# Changing an antibody Fv against FliW

The antibody covers a patch of β-strands and neighbouring loops on FliW, a flagellar assembly protein from Geodermatophilus. The strands offer aliphatic side chains, a tryptophan, a glutamine and an arginine, while the loops present prolines, alanines and accessible backbone. All structures and binding outcomes here come from computation, not measurement.

Target sequence: MATLPLLTMTEALPGFPDHRDYVLVTADGDGRLFWLQSMAPEGPRFIAVDPGTYFPDYAPVLPAAVCLDLELVDPAEARLYCLVTVPAEGPAAATANLRAPLVVNPANWRSAQVVLLDGSHPIRRPLRR

Starting Fv: VH: EVQLVESGGGLVQPGGSLRLSCAASGFTLEDYPIHWVRQAPGKGLEWVGWIIEFFDAKDYADSVKGRFTISADTSKNTAYLQMNSLRAEDTAVYYCARRSIYDFGEVYWGQGTLVTVSS VL: DIQMTQSPSSLSASVGDRVTITCRASQDIIFYLAWYQQKPGKAPKLLIYSGSKLQSGVPSRFSGSGSGTDFTLTISSLQPEDFATYYCQQNLKSPYTFGQGTKVEIK

Co-folded model of the target and the binder:
Amino acid sequence: MATLPLLTMTEALPGFPDHRDYVLVTADGDGRLFWLQSMAPEGPRFIAVDPGTYFPDYAPVLPAAVCLDLELVDPAEARLYCLVTVPAEGPAAATANLRAPLVVNPANWRSAQVVLLDGSHPIRRPLRR
Amino acid sequence: EVQLVESGGGLVQPGGSLRLSCAASGFTLEDYPIHWVRQAPGKGLEWVGWIIEFFDAKDYADSVKGRFTISADTSKNTAYLQMNSLRAEDTAVYYCARRSIYDFGEVYWGQGTLVTVSS
Amino acid sequence: DIQMTQSPSSLSASVGDRVTITCRASQDIIFYLAWYQQKPGKAPKLLIYSGSKLQSGVPSRFSGSGSGTDFTLTISSLQPEDFATYYCQQNLKSPYTFGQGTKVEIK
């Protein structure tokens, strides 16, 4: 039986204060694109990317408190996803939030959107064009 | 007006190849999920694969994986289904469809193009 | 892959009848299910998405219900234009598989 991992946000995502339970599902065969999908019918579906695919040098330092909260024994085993905003003019203007990645512990599926202290990570990084 | 038009269907022998086109108008094709769905004569719908060109994201049904390739040419606003190593069971009407990226509502379909794989 | 099984494969009904069609997923798809109508020689038409959301322009006699693995399409009062084949499709994860279809015929 394929059971989808339940991700519970430590803080609700902006605009969706009543939604904390999500599933993360791969959208494509190569793991380039993901859906972060609400467990509730009226909740949102977000686009997420593996930042390593789009930004090979992205290697944020995770705060120790986050690693403790997620029960990450080795921070290098964390899986990172960045939420993508697609504006009304379409995905050519799409940006990824590299300042606040979704951090997932694959051993237990504990997760959080984490605001990084390092200001060099942009909130609206163009995906490429 | 959103419109999708498939073309390139025809008769082909087993083991042959064929490329289908899905020409889009009224929207920028690379910005939306484009799905390929087929229907063998007298049979049900079968999902074949999809692409979102902007994200370079694609996937395929197991029955066609390794034989079919979906691609797009943004300068022509057209998606393609390259079909190789064709088999008799690939005989079908092939549709392309545009879907909403977020909730899979708002489906726009082409009229379909027939592919016949026969000796 | 998630297998989708529809019941019945076909049915006969009269105008005005209440018709129900069921769709069962081989694994939990939460509520990510769509229903389509298809008439001979035509492309499919989306009726319901996300399990129960009525697509714009679809008559209110169509409704979807269910969650998890078991879903139902209901036509509350069958009309002459509703004689068609109906398909479910799971939209949770790729490959986005269809059910085998249910043909609704005039009695």
């Amino acid at each position: 039986m394929a059971t989808l991992p339940l991700l519970t946000m430590t803080e609700a995502l902006p605009g969706f204060p009543d939604h904390r339970d999500y599933v993360l599902v791969t959208a494509d065969g190569d793991g380039r694109l993901f859906w972060l999908q609400s467990m509730a019918p009226e909740g949102p579906r977000f686009i997420a990317v593996d930042p390593g695919t789009y930004f090979p040098d992205y290697a944020p330092v995770l705060p120790a408190a986050v690693c403790l909260d997620l029960e990450l024994v080795d921070p290098a085993e964390a899986r990172l996803y960045c939420l993508v905003t697609v504006p009304a003019e379409g995905p050519a203007a799409a940006t990824a939030n590299l300042r606040a990645p979704l951090v997932v512990n694959p051993a237990n599926w504990r997760s959080a959107q984490v605001v990084l202290l390092d200001g060099s990570h942009p909130i609206r990084r163009p995906l490429r064009r | 007006e959103v419109q999708l038009v498939e073309s390139g269907g025809g008769l082909v022998q087993p083991g042959g190849s064929l490329r289908l086109s899905c020409a889009a108008s009224g929207f920028t094709l690379e910005d939306y999920p484009i799905h390929w769905v087929r229907q063998a004569p007298g049979k049900g719908l079968e999902w074949v694969g999809w692409i979102i060109e902007f994200f370079d994201a694609k996937d395929y049904a197991d029955s066609v994986k390794g034989r079919f390739t979906i691609s797009a040419d943004t300068s022509k606003n057209t998606a393609y289904l390259q079909m190789n190593s064709l088999r008799a069971e690939d005989t079908a009407v092939y549709y392309c469809a545009r879907r909403s990226i977020y909730d899979f509502g708002e489906v726009y379909w082409g009229q379909g193009t027939l592919v016949t794989v026969s000796s | 892959d998630i297998q989708m099984t529809q019941s019945p494969s076909s049915l006969s009904a009269s105008v005005g009848d209440r018709v129900t069609i069921t769709c069962r997923a081989s694994q939990d798809i939460i509520f990510y299910l769509a229903w389509y109508q298809q008439k001979p020689g035509k492309a499919p038409k989306l009726l319901i998405y996300s399990g129960s959301k009525l697509q714009s322009g679809v008559p209110s006699r169509f409704s979807g219900s269910g969650s998890g693995t078991d879903f139902t399409l209901t036509i509350s009062s069958l009309q002459p234009e509703d004689f068609a084949t109906y398909y479910c499709q799971q939209n949770l994860k790729s490959p986005y598989t269809f059910g085998q279809g249910t043909k609704v015929e005039i009695k």

Numbering is sequential along each chain. HC and LC mark the antibody's heavy and light chains, and residues without a prefix belong to FliW. The starting Fv is the current lead until a variant scores above it.

## Round 1: HC Asp31Asn + LC Lys53Arg

HC Asp31, in CDR-H1, rests against Pro91, while LC Lys53, in CDR-L2, has no consistent partner. With asparagine and arginine in their places, predicted affinity hardly moves.

The asparagine adds Gly90 and the arginine reaches Glu42, but HC Asp56 loses its salt bridge to Arg32. These shifts may cancel, and neither change is kept.

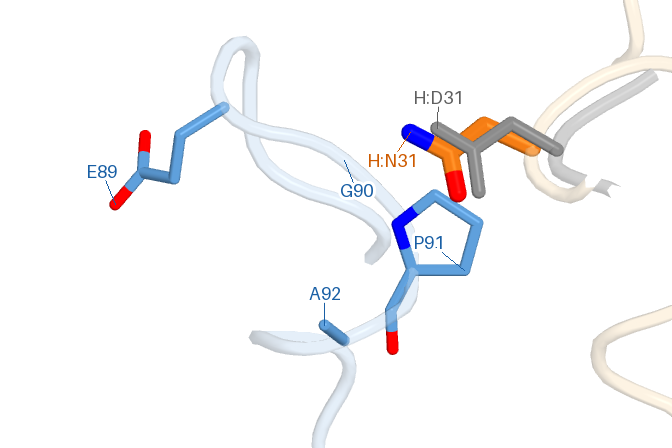
HC Asp31Asn near Gly90 and Pro91, with the old side chain gray, the new one orange and target residues blue. The close-ups each come from a single predicted structure, whose polar contacts are dashed; only those that persist from model to model count as bonds in the text.

## Round 2: HC Asp56Tyr + LC Ile30Leu

HC Asp56, in CDR-H2, pairs with Arg32, and LC Ile30, in CDR-L1, lies against Val23 and Met39. The changes are predicted to be tolerated, without displacing the current lead.

Tyrosine gives up the salt bridge but keeps a backbone hydrogen bond to Arg32, and leucine retains Met39. The charge pair looks dispensable.

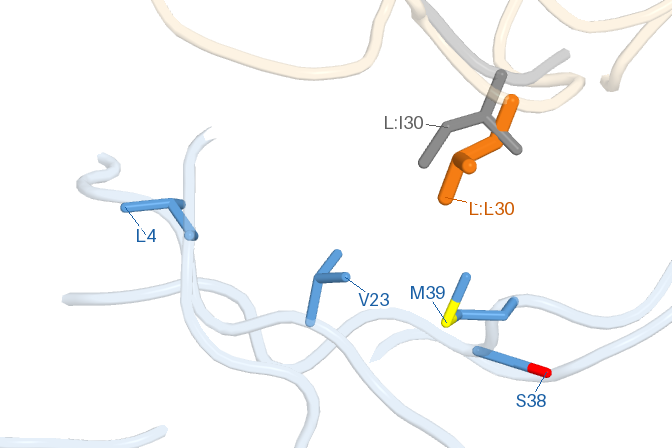
LC Ile30Leu beside the target's Val23 and Met39.

## Round 3: HC Phe54Tyr + LC Ser94Lys

HC Phe54, in CDR-H2, sits among Pro91, Ala92, Ala94 and Leu127, and LC Ser94, in CDR-L3, grazes Ala27. The variant scores about level with the current lead and is set aside.

Tyrosine makes hydrogen bonds to Arg128 and the Pro91 backbone, while lysine only skims the stretch around Ala27. The new bonds may merely replace bonds to water.

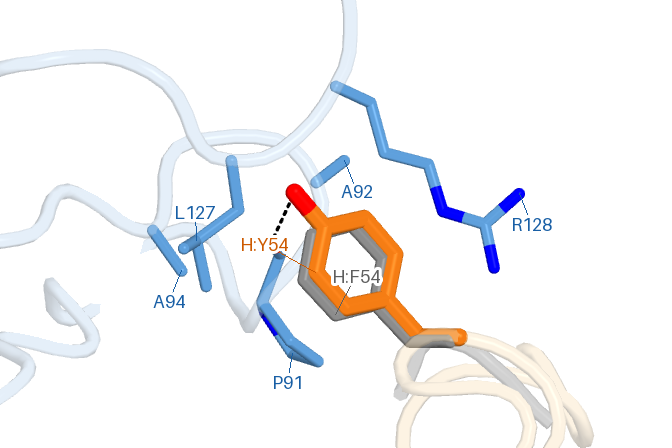
HC Phe54Tyr among the target's Pro91, Ala94, Leu127 and Arg128.

## Round 4: HC Asp59Ser + LC Leu92Val

Both changes shorten a side chain: HC Asp59 lies against Asp28 and Gly29, and LC Leu92 reaches Leu4. Predicted affinity is essentially unchanged, so the current lead stays.

Serine keeps Asp28, and valine makes only glancing contacts. LC Lys93 settles onto Val25, perhaps compensating.

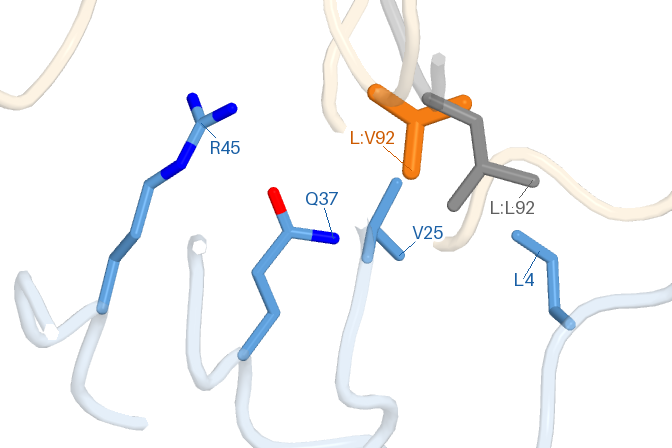
LC Leu92Val with the target's Leu4, Val25 and Gln37.

## Round 5: LC Asn91Trp + LC Leu92Glu

In CDR-L3, LC Asn91 brushes Arg45 and LC Leu92 contacts Leu4. With tryptophan and glutamate here, predicted affinity falls, and the pair is dropped.

Tryptophan finds little to hold, and glutamate trades Leu4 for a backbone hydrogen bond to Gln37. Valine also loses Leu4 in round 4, so the likelier cost is a charge near nonpolar surface, the tryptophan's bulk, or both.

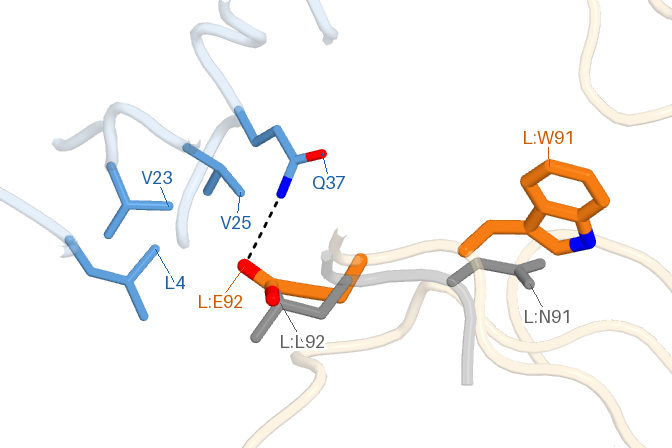
LC Asn91Trp + LC Leu92Glu near the target's Leu4, Val25 and Gln37.

## Round 6: LC Tyr32Leu + LC Asn91Leu

LC Tyr32, in CDR-L1, leans on Gln37 and hydrogen-bonds to the Ser38 backbone, while LC Asn91 lies at the edge of Arg45. Predicted affinity rises with the two leucines, and this variant becomes the current lead.

LC Leu32 keeps Gln37 without the hydrogen bond, and LC Leu91 still only brushes Arg45. The gains lie elsewhere: the HC Ile101 backbone bonds to Arg45, LC Phe31 reaches Met39, and LC Leu92 meets Val25. The leucines may help neighbouring loops settle, though their contributions cannot be separated.

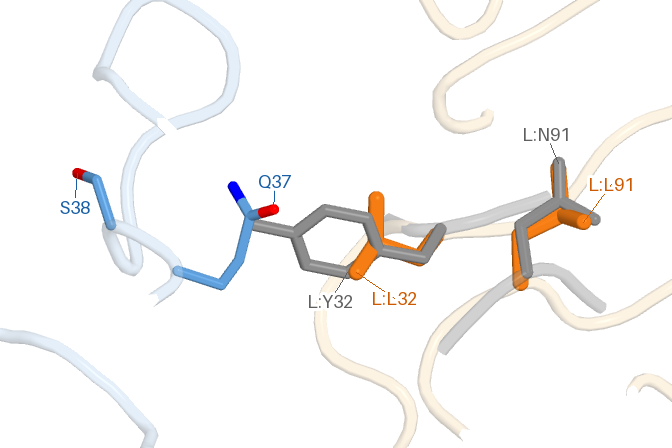
LC Tyr32Leu + LC Asn91Leu with the target's Gln37 and Ser38.

## Round 7: HC Ile52Val + HC Phe104Tyr

HC Ile52 lightly touches Leu33 and Trp35, and HC Phe104, in CDR-H3, lies against Arg45. The pair is predicted to be damaging and is discarded.

Tyrosine adds a hydrogen bond to Arg45, but valine loses steady contact with FliW. Removing a methyl group may leave a gap over the hydrophobic strand, or the hydroxyl may be costly to bury.

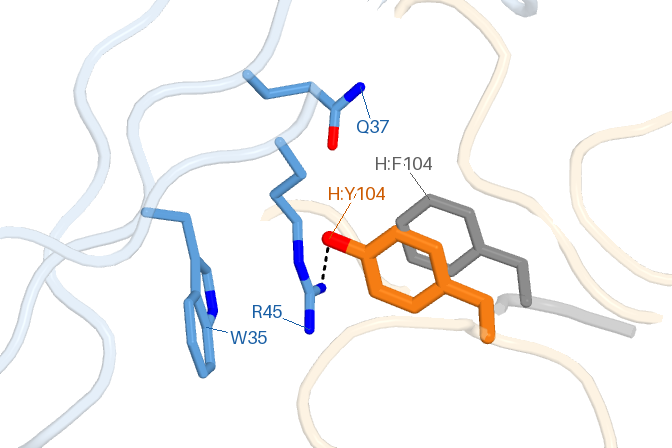
HC Phe104Tyr beside the target's Trp35, Gln37 and Arg45.

## Round 8: HC Tyr102Leu + LC Phe31His

HC Tyr102 covers Arg45 and Ile47, while LC Phe31 spans Met39, Ala40 and Pro41. Replacing them is expected to leave affinity much the same, and the current lead stands.

Leucine keeps the tyrosine's partners, suggesting that a ring is unnecessary there. Histidine shifts to Glu42, and Arg45 exchanges its backbone partner in CDR-H3 for partners in CDR-L3.

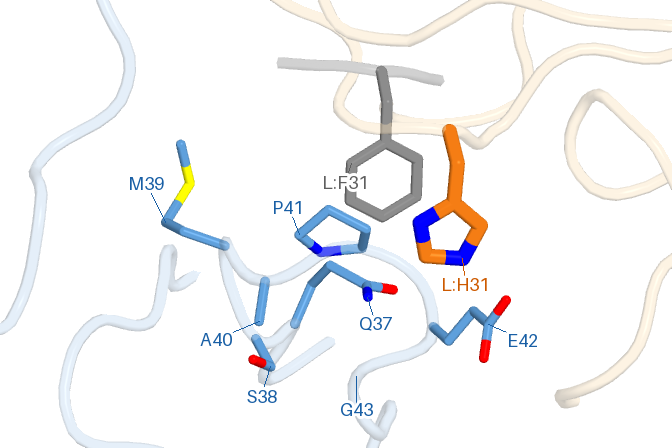
LC Phe31His along the target's Gln37 to Gly43 segment.

## Round 9: HC Trp50Met + LC Phe31Trp

HC Trp50 contacts Trp35 and Ala27, bonding to the latter's backbone, and LC Phe31 lies along the Met39 loop. The result scores alongside the current lead and is not retained.

Methionine touches only Asp28, whereas the new tryptophan spreads across its loop and hydrogen-bonds to the Met39 and Ala40 backbones. A gain on one chain could be masking a loss on the other.

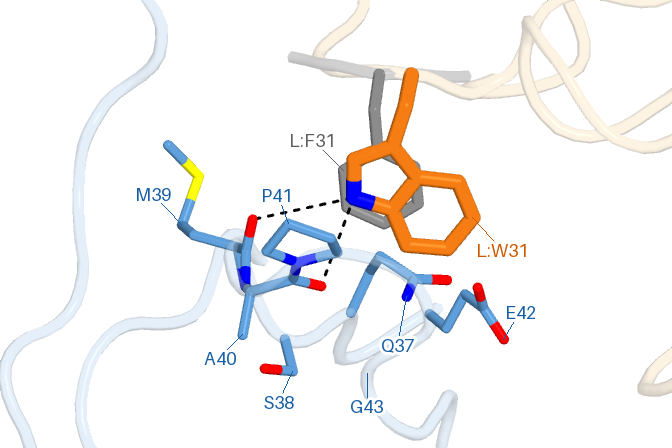
LC Phe31Trp with the target's Met39, Ala40, Pro41 and Glu42.

## Round 10: HC Lys58His + LC Lys93Ile

HC Lys58 bonds to Gly29, backbone to backbone, and LC Lys93 grazes Val25 and Thr26. Predicted affinity holds steady, so both lysines stay.

Histidine preserves the bond, as one would expect of a main-chain interaction. Isoleucine rests on Val25, apparently to little effect.

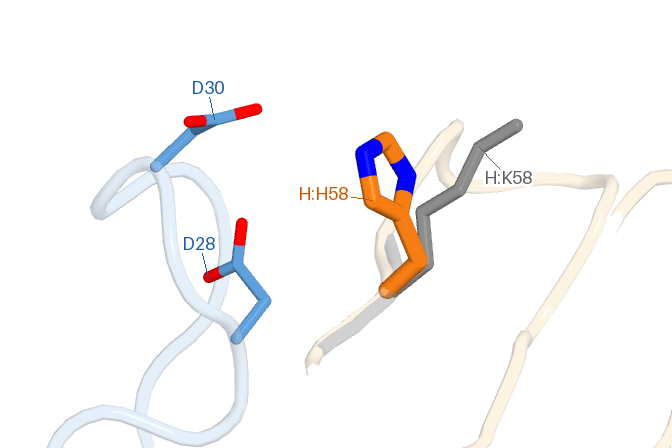
HC Lys58His near the target's Asp28 and Asp30.

## Round 11: HC Phe54Tyr + LC Tyr96Arg

HC Phe54 still contacts the Pro91 loop and Leu127, and LC Tyr96 hydrogen-bonds to Trp35. This combination is predicted to be tolerated but is not carried forward.

The new tyrosine again bonds to Pro91 and Arg128, and arginine turns to the Thr26 backbone. As in round 3, the added hydroxyl brings no evident benefit.

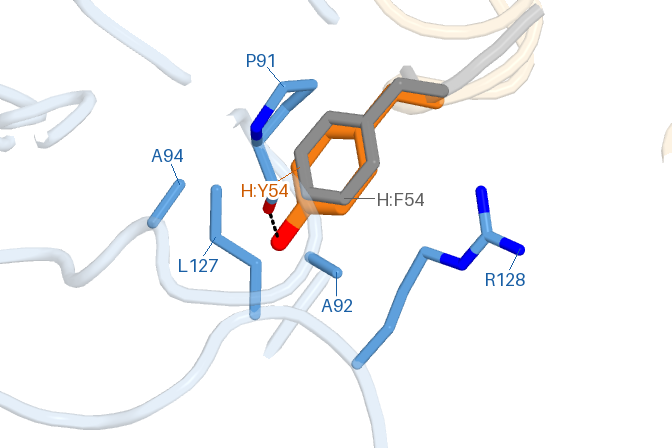
HC Phe54Tyr beside the target's Pro91, Ala92 and Arg128.

## Round 12: HC Phe54Ile + HC Asp56Leu

Aliphatic residues replace HC Phe54, against the Pro91 loop and Leu127, and HC Asp56, which now scarcely reaches Arg32. Little happens to predicted affinity, and the current lead remains.

Isoleucine retains only Pro91, leucine stays marginal, and HC Phe55 picks up Ala94. The ring at HC position 54 seems to contribute less than its contacts suggest.

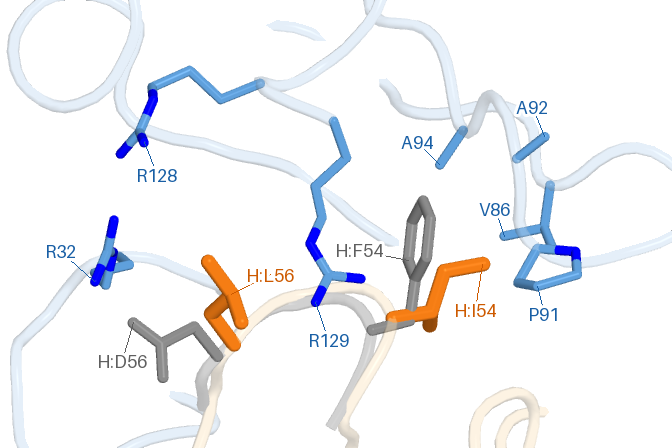
HC Phe54Ile + HC Asp56Leu with the target's Arg32, Pro91 and Ala94.

## Round 13: HC Trp50Asn + HC Phe104Gln

Amides replace HC Trp50, on Ala27 and Trp35, and HC Phe104, on Arg45. The variant scores roughly even with the current lead, which is kept.

Asparagine has no stable contact, and glutamine just skims Arg45. LC Ile30 gains Leu4 and Val23, but the contacts do not really explain why losing both rings costs so little.

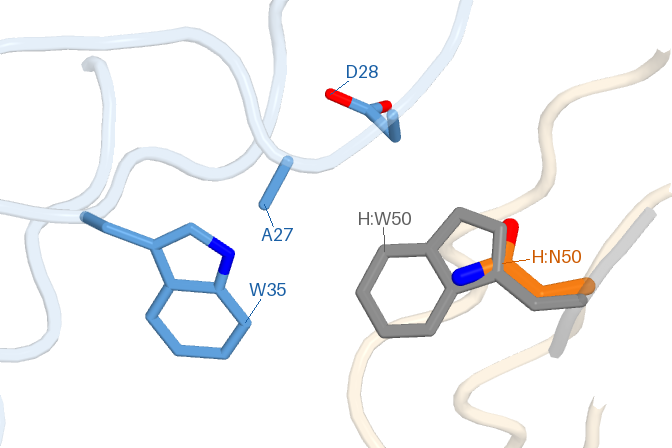
HC Trp50Asn near the target's Ala27, Asp28 and Trp35.

## Round 14: HC Phe54Glu + LC Ser94Asn

HC Phe54 lies against the Pro91 loop and Leu127, while LC Ser94 only brushes Ala27. Together the changes are expected to enhance affinity, and both enter the current lead.

Glutamate gives up most of the ring's contacts but hydrogen-bonds to the Ala94 backbone, and HC Phe55 also reaches Ala94. Asparagine bonds to the Ala27 backbone. Well-placed polar groups plausibly suit these loops, though either change could account for the gain.

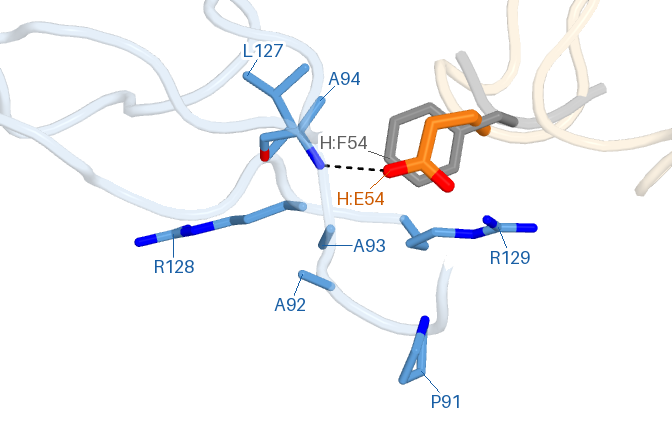
HC Phe54Glu among the target's Pro91, Ala93, Ala94 and Leu127.

## Round 15: HC Phe55Gln + HC Tyr102Glu

HC Phe55 nestles among Leu33, Ile47, Val84, Ala94 and Leu127, its backbone bonded to the target's Tyr54. HC Tyr102 covers Arg45 and Ile47. With glutamine and glutamate substituted, predicted affinity decreases sharply, and the pair is rejected.

Glutamine holds only Leu33, and glutamate forms no salt bridge with Arg45. Hydrogen bonds from HC Trp50 and HC Ile101 also disappear. Lost hydrophobic burial is the likely cause, with neither change isolated.

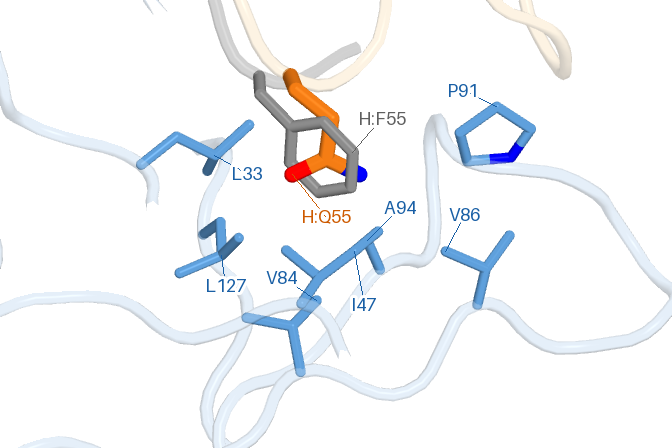
HC Phe55Gln with the target's Leu33, Ile47, Val84 and Leu127.

## The resulting Fv and what FliW favors

The best design carries LC Tyr32Leu + LC Asn91Leu and HC Phe54Glu + LC Ser94Asn. It scores far above the start, and its interface is confidently predicted.

Final Fv: VH: EVQLVESGGGLVQPGGSLRLSCAASGFTLEDYPIHWVRQAPGKGLEWVGWIIEEFDAKDYADSVKGRFTISADTSKNTAYLQMNSLRAEDTAVYYCARRSIYDFGEVYWGQGTLVTVSS VL: DIQMTQSPSSLSASVGDRVTITCRASQDIIFLLAWYQQKPGKAPKLLIYSGSKLQSGVPSRFSGSGSGTDFTLTISSLQPEDFATYYCQQLLKNPYTFGQGTKVEIK

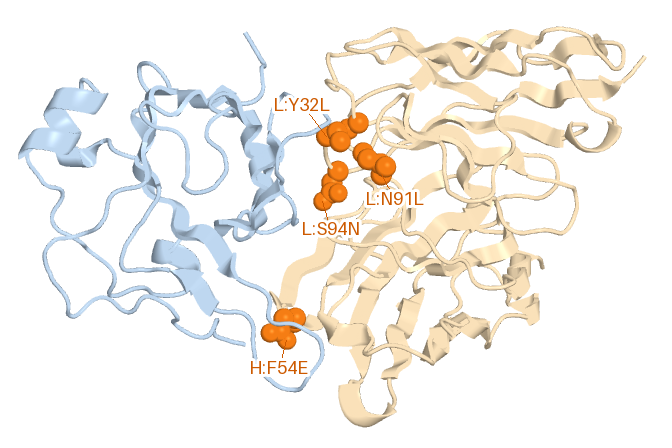
The final complex, with FliW pale blue, the Fv pale orange and the changed side chains as orange spheres.

The predictions favor hydrophobic cover over FliW's strands: HC Phe55 among Leu33, Ile47 and Val84, HC Ile101 on Trp35 and Ile47, and tyrosine or leucine at HC position 102. They also favor the leucine pair at LC positions 32 and 91, with a nonpolar neighbour at LC position 92. At the loops, they prefer HC Glu54 together with LC Asn94, both bonding to target backbone.

The combinations to avoid are those that make HC positions 55 and 102 strongly polar, put bulk and charge at LC positions 91 and 92, or shorten HC Ile52 while adding a hydroxyl to HC Phe104. Several other positions accept quite different side chains, and an extra hydrogen bond alone is a poor guide to predicted affinity.